Q: An isoleucine sits on a strand of the target, where a binder's backbone can pair with it. What protein is this?

A: It is bacterial uS11, a protein of the small ribosomal subunit. All structures and binding outcomes here are computed, and none comes from an assay.

Q: The target sequence is: MKSKDKVKKKQAIPSFAIVSIVAGFNNTLITIAGSDGRVICRGSTGVVGFKGARRSTPYAASIAADKVGKDAYALGVREVAVKLKGPGQGRISAVKSLRSAGLKISSITDVTPIPHNGCRPRKRRRG

The starting minibinder is: GEYLPIEMFIDKETGEVRVRIEFNGVVKEMDVEEAIEYLEEDLGFEYQANIIREALEELERYGKELLESRLDMMEYYQQVQEELANQ

How do they meet?

A: That isoleucine is the target's Ile108. The binder's first strand pairs with the stretch around it, from Ser106 to Ile114. The binder's second helix lies alongside, reaching the target's Ile92, Val95, Lys96 and Arg99.

Q: What happens when the binder takes p.Ile6Arg and p.Phe45Ile?

A: The mutant is predicted to bind worse than the start. Arg6, in the first strand, adds a salt bridge to the target's Asp110 and a hydrogen bond to the backbone of Thr112. However, loop residue Phe45 packs on the target's Ile114, which the smaller Ile45 only grazes. That loss may outweigh the gains.

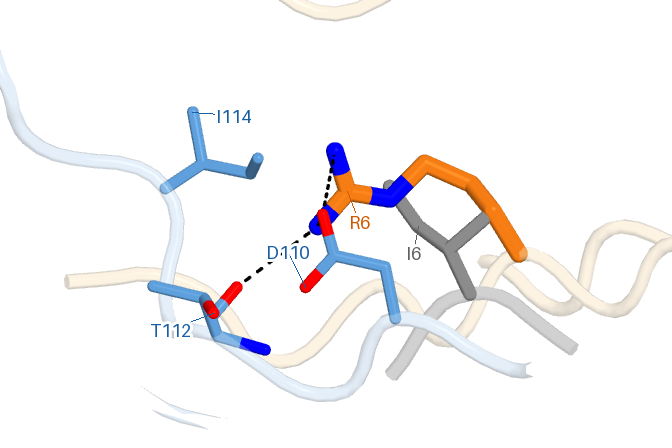
The p.Ile6Arg site, with the old side chain gray, the new one orange and target Asp110, Thr112 and Ile114 blue. Throughout, dashed lines are the polar contacts of just the one model drawn; the text counts only contacts that most of the models share.

Q: What about p.Asp42His with p.Glu54Val?

A: Predicted binding is worse. His42, in the first helix, loses the aspartate's faint contact with the target's Arg122, while Val54 packs on the target's Ile92 as glutamate does. Removing two negative charges may be unhelpful against this basic target.

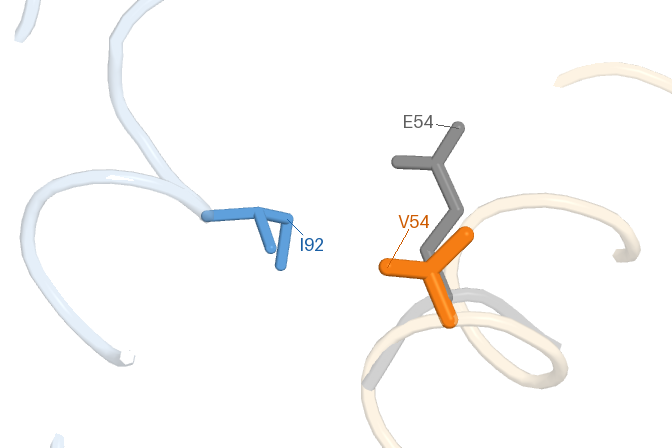
The p.Glu54Val site beside target Ile92.

Q: And p.Glu2Asp with p.Glu58Lys?

A: This pair is predicted to bind far worse, with no reliable pose. In the start, Glu2 hydrogen-bonds through its backbone to the target's Ile114, and Glu58 packs on Val95 and Lys96 and forms a salt bridge with Arg99. Lysine would plausibly be repelled there, though Asp2 may share the blame.

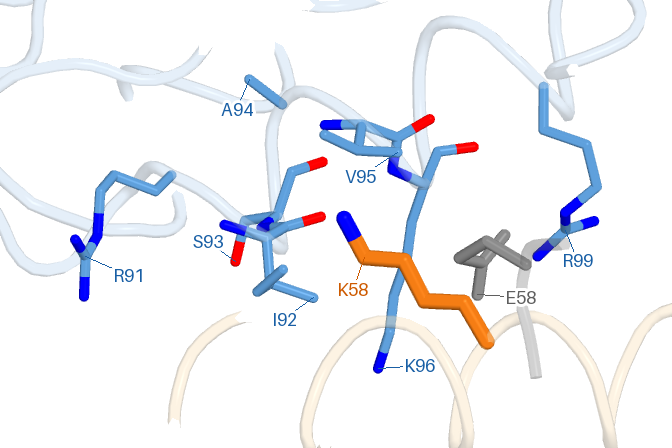
The p.Glu58Lys mutant laid onto the earlier pose, with target residues including Val95, Lys96 and Arg99.

Q: How do p.Phe23Gly and p.Glu65Asp fare?

A: They are predicted to bind far worse, and the placement is uncertain. Phe23, in the second strand, only brushes the target's Ile114, so glycine may mainly destabilize the binder's fold. Aspartate also shortens the side chain that forms a salt bridge with the target's Lys104.

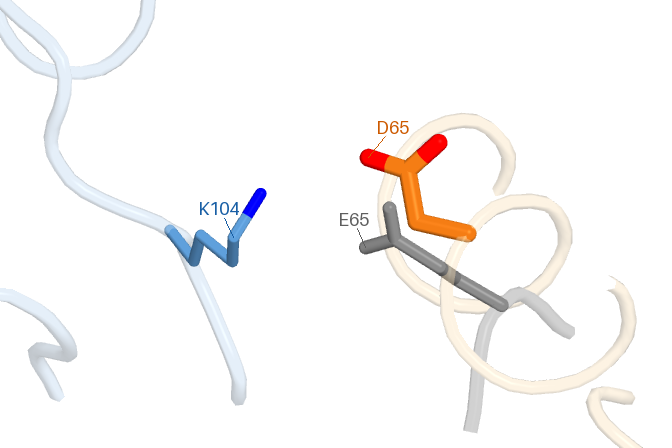
The p.Glu65Asp site with target Lys104.

Q: What follows from p.Tyr3Phe and p.Leu59Tyr?

A: The mutant is predicted to bind far worse and has no trustworthy pose. Tyr3 has only light target contacts, whereas Leu59, in the second helix, packs against the target's Ile105 through Ile108. A bulky tyrosine may not fit there.

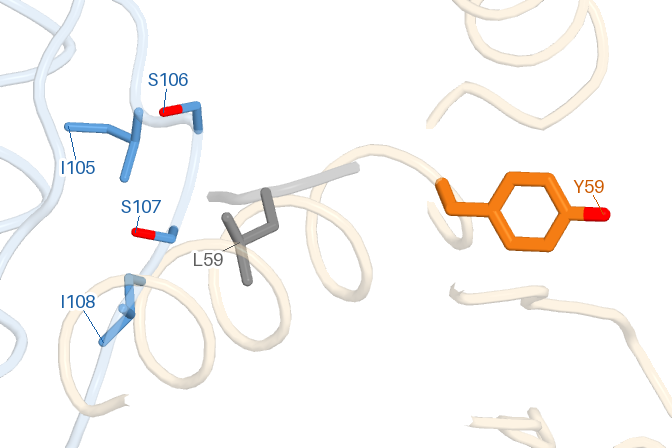
The p.Leu59Tyr mutant laid onto the earlier pose, with target Ile105 through Ile108.

Q: And p.Leu43Val with p.Leu59Ala?

A: Again the prediction is far worse binding, with no dependable pose. Alanine would probably leave a gap where Leu59 meets the target's strand. Leu43 has no stable target contact, but valine could weaken the first helix.

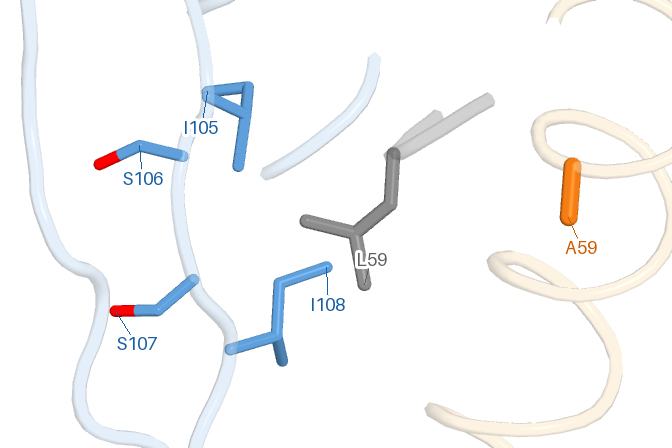
The p.Leu59Ala mutant laid onto the earlier pose, with target Ile105 through Ile108.

Q: What do p.Pro5Ser and p.Ile6Thr do?

A: This mutant is predicted to bind better and becomes the best design so far. Thr6 keeps the backbone hydrogen bond to the target's Asp110, and the binder's Leu4 gains one to Thr112, although Met8 stops packing on Ile108. Replacing proline may let the strand pair more regularly, and threonine suits strands, but their effects cannot be separated.

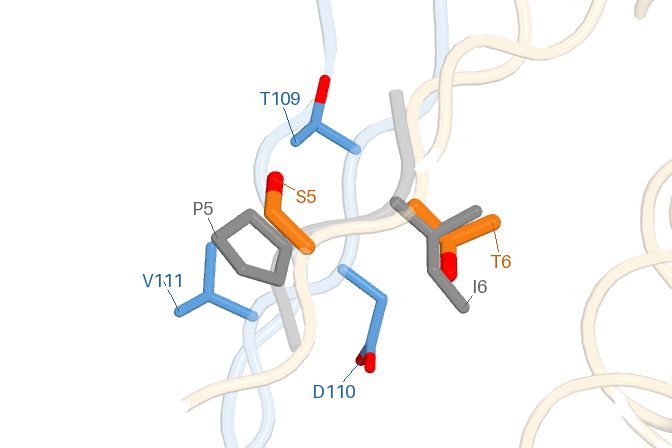
The p.Pro5Ser and p.Ile6Thr sites beside target Thr109, Asp110 and Val111.

Q: On that design, what about p.Glu2Asp, p.Lys12Leu, p.Phe45Leu and p.Arg61Tyr?

A: Together they are predicted to bind far worse. Asp2 and Leu4 lose their backbone bonds to the target's Ile114 and Thr112, and Leu12 gives up the salt bridge to Glu79. Leu45 still packs on Ile114, and Tyr61 on Arg99. The paired strand seems to lose anchors at both ends.

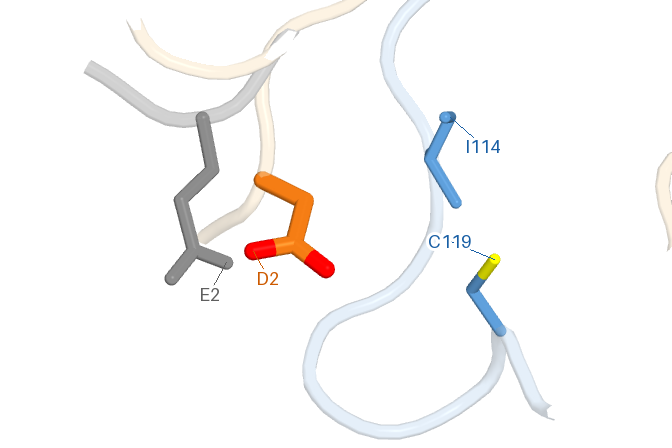
The p.Glu2Asp site with target Ile114 and Cys119.

Q: And p.Glu54Gln with p.Ala55Ser?

A: Predicted binding is about the same, so neither is kept. Gln54 packs on the target's Ile92 as glutamate does, and Ser55, like alanine, just brushes Ile92 and Ile108. Similar sizes probably explain the tolerance.

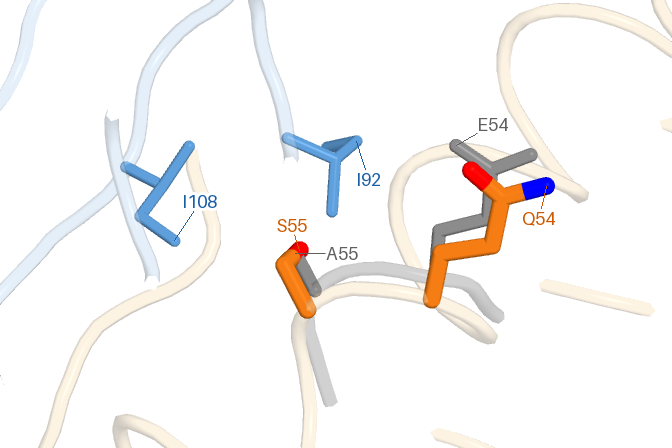
The p.Glu54Gln and p.Ala55Ser sites with target Ile92 and Ile108.

Q: How about p.Glu2Arg and p.Glu65Arg?

A: The mutant is predicted to bind worse than the best design so far. Arg2 keeps the backbone bond to the target's Ile114 and adds packing there. Arg65 loses the salt bridge to the target's Lys104, whose charge it now shares, and that is a likely cost.

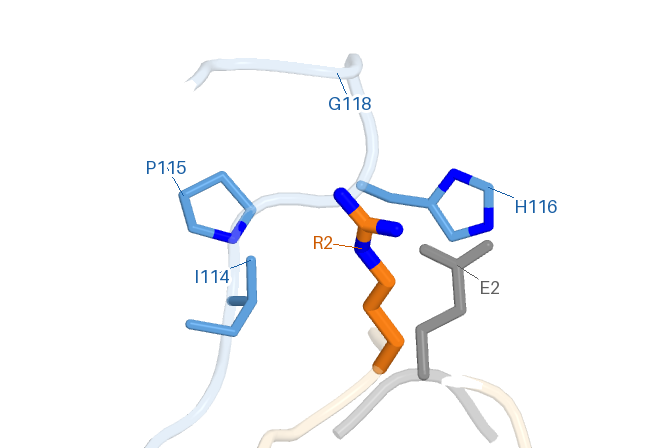
The p.Glu2Arg site with target Ile114, Pro115, His116 and Gly118.

Q: What if those positions take p.Glu2Ile and p.Glu65Asp?

A: Binding is predicted to be far worse. Asp65 keeps the salt bridge to the target's Lys104, while Ile2 packs on Ile114 but loses the backbone bond. That bond may matter, as may aspartate's poorer fit in a helix.

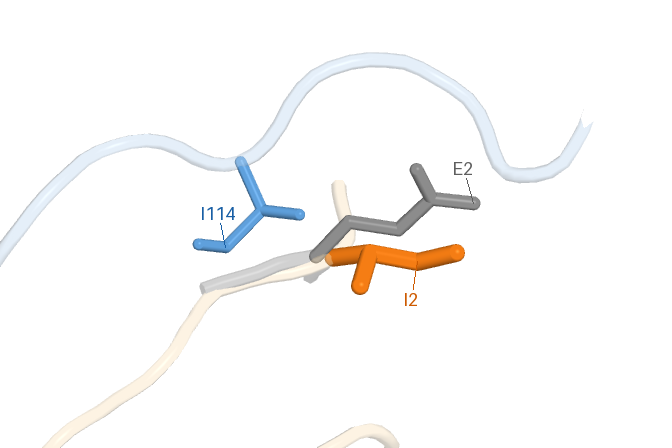
The p.Glu2Ile site beside target Ile114.

Q: What comes of p.Met8Ala, p.Glu46Ile, p.Tyr47Phe and p.Leu59Ser?

A: They are predicted to bind far worse, leaving the pose unresolved. Ala8 and Ser59 shrink side chains near the target's Ile108, and serine is polar, so the hydrophobic center probably suffers. Phe47 also lacks tyrosine's hydroxyl for bonding to the target's Arg91. Glu46 has no lasting contact to lose.

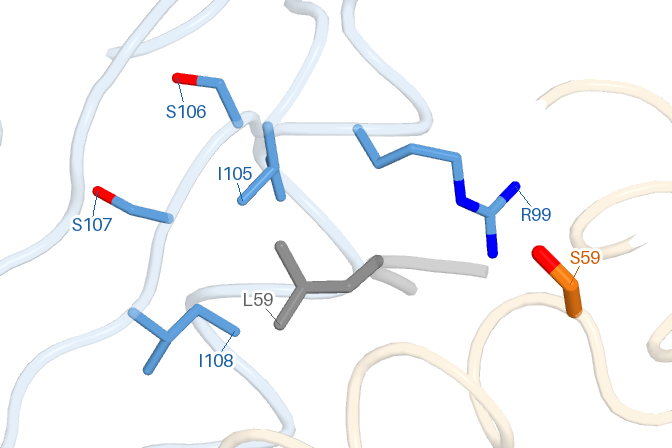
The p.Leu59Ser mutant laid onto the earlier pose, with target Arg99 and Ile105 through Ile108.

Q: And p.Phe9Ile, p.Lys12Gln, p.Ala55Asp and p.Arg61His?

A: Far worse binding is predicted, with no convincing pose. Neutral Gln12 cannot keep the salt bridge to the target's Glu79, and Asp55 would put a charge beside hydrophobic Ile92 and Ile108. The packing of Phe9 on the target's Ser107 and of Arg61 on Arg99 could change too, so the cause is unclear.

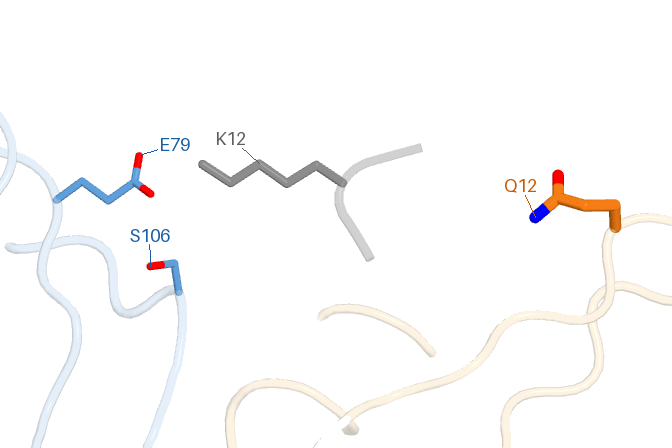
The p.Lys12Gln mutant laid onto the earlier pose, with target Glu79 and Ser106.

Q: What is the effect of p.Met8Val and p.Ile51Phe?

A: The pair is predicted to bind better, making this the best design so far. Val8 keeps the backbone bond to the target's Ile108. Ile51, in the second helix, packs only on the target's Asp110, but Phe51 also covers Ile108 and Thr109. The binder's Ala55 and Glu58 now pack on Ile108 too, and Tyr3 on Pro113. The compact valine may leave room for the ring and helix to settle.

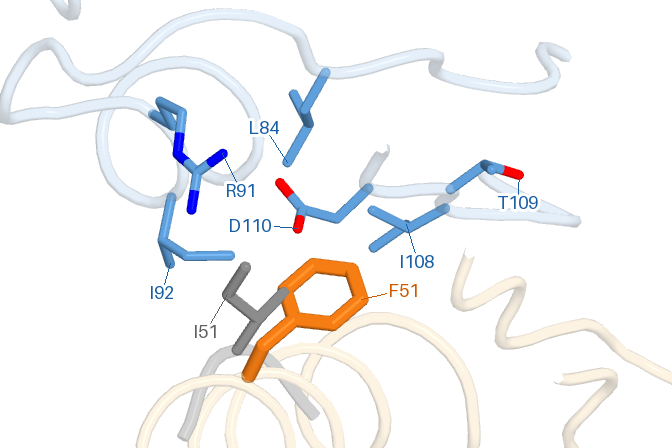
The p.Ile51Phe site with target residues including Ile92, Ile108, Thr109 and Asp110.

Q: From there, what about p.Tyr3Ile, p.Leu4His, p.Phe9Ser and p.Glu40Gln?

A: The mutant is predicted to bind about as well and is not carried forward. Ile3 takes over Glu2's backbone bond to the target's Ile114, while His4 loses leucine's bond to Thr112 and packing on Ile114. The binder's Gln48 gains contacts with Asp110 and Ile114, perhaps compensating. Ser9 still packs on the target's Ser107, and position 40 stays clear of the interface.

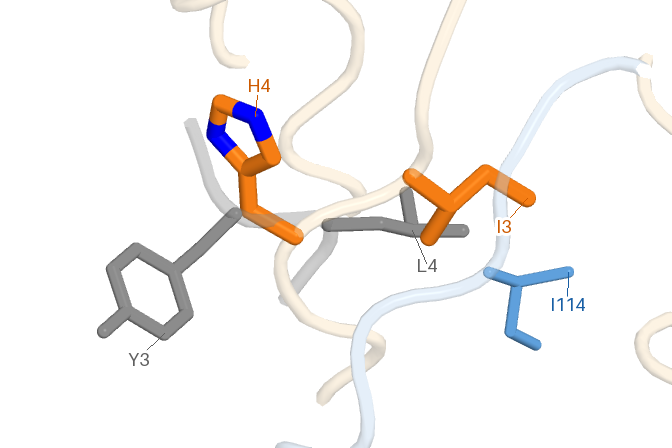
The p.Tyr3Ile and p.Leu4His sites by target Ile114, with the old binder laid onto the new pose.

Q: And p.Val8Met with p.Leu59Ile?

A: These are predicted to bind worse. Ile59 keeps contact with the target's Ser106 and Ser107 but loses Ile105 and Ile108. The binder's Ala55 and Glu58 also leave Ile108, although Phe51 gains Leu84 and Ile92. Met8 retains its backbone bond, but its length or isoleucine's different branching may unseat the helix.

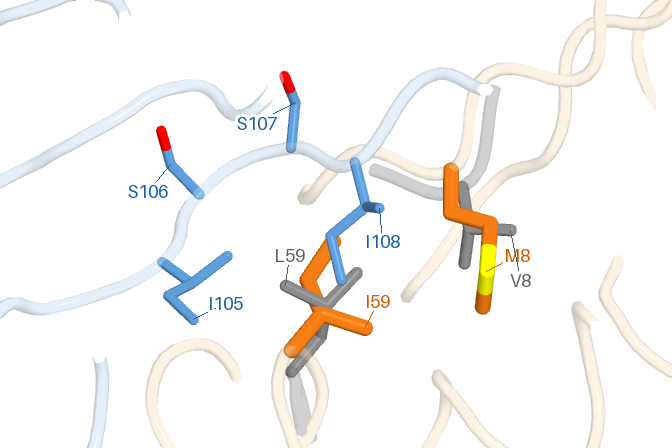
The p.Leu59Ile and p.Val8Met sites with target Ile105 through Ile108.

Q: How do p.Ser5Ile and p.Asp42Glu compare?

A: Predicted binding is essentially unchanged, and they are set aside. Like serine, Ile5 only skims the target's Thr109 through Val111. Glu42 loses a hydrogen bond with the target's Arg120, while the binder's Gln48 gains one with Thr112, perhaps an even trade.

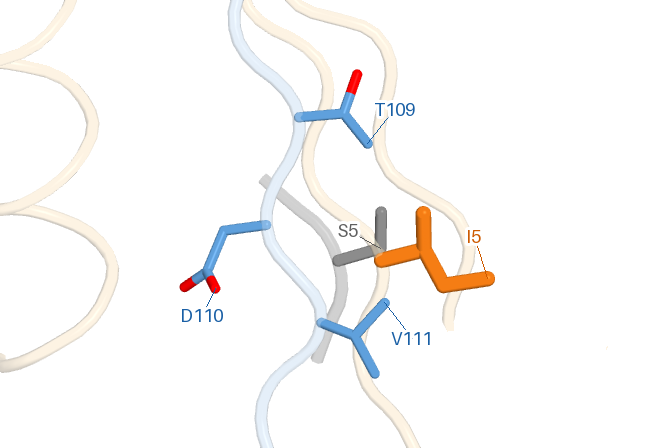
The p.Ser5Ile site beside target Thr109, Asp110 and Val111.

Q: What about p.Tyr47Glu, p.Gln48Ala, p.Glu58Ile and p.Ser69Glu?

A: This mutant is predicted to bind better, and all four substitutions are kept. Ile58 gives up the salt bridge to the target's Arg99 but still packs on Val95, Lys96 and Ile108, and Phe51 gains Ile92. Glu47 loses tyrosine's hydrogen bond to the target's Arg91 and, like Ala48 and Glu69, makes no persistent contact. Isoleucine may suit this largely hydrophobic patch, and the new glutamates the target's positive charge, but no substitution can be singled out.

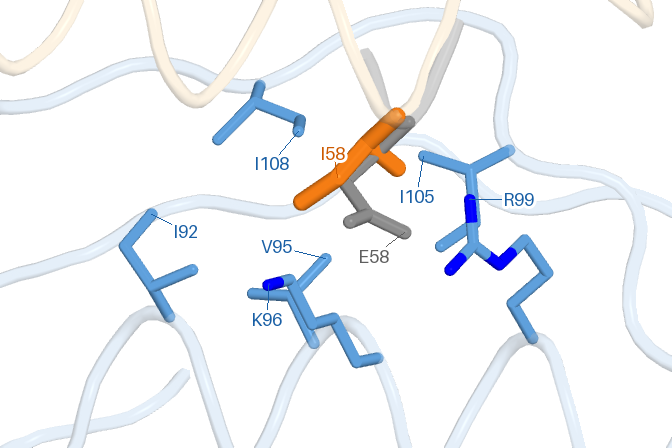
The p.Glu58Ile site with target Ile92, Val95, Lys96, Arg99, Ile105 and Ile108.

Q: Which design is best overall?

A: That last mutant, which also carries p.Pro5Ser, p.Ile6Thr, p.Met8Val and p.Ile51Phe. It is predicted to bind far better than the start, with a confidently modelled interface.

Its sequence is: GEYLSTEVFIDKETGEVRVRIEFNGVVKEMDVEEAIEYLEEDLGFEEAANFIREALEILERYGKELLEERLDMMEYYQQVQEELANQ

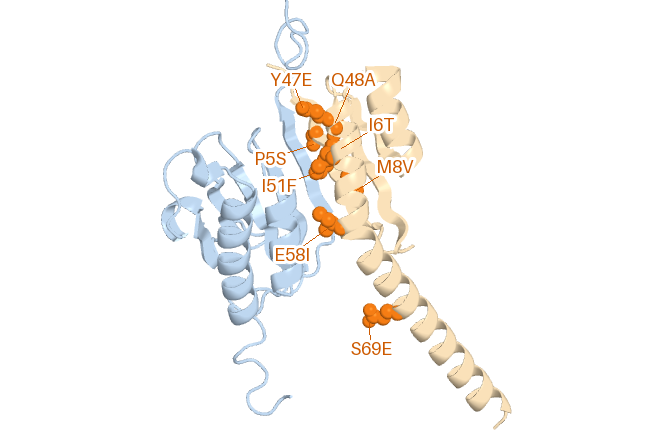
The final complex, with the target pale blue, the binder pale orange and side chains that differ from the start as orange spheres.

Q: What does this target want from a binder?

A: The predictions favor a continuous paired strand, with binder positions 2, 4, 6, 8 and 10 bonding to the backbone of the target's Ile114, Thr112, Asp110, Ile108 and Ser106. They favor hydrophobic cover for Ile108 and the nearby target helix, from the binder's Phe51, a small residue at 55, Ile58 and Leu59, with compact Val8 alongside. At the edges, the binder's Phe45 covers Ile114, Lys12 and Tyr62 engage Glu79, and Glu65 pairs with Lys104.

The predictions argue against replacing the binder's Leu59 or Glu2, putting a charge at 55, or facing the target's basic residues with positive ones at 58 or 65. Since substitutions always come in groups here, each of these preferences is an inference.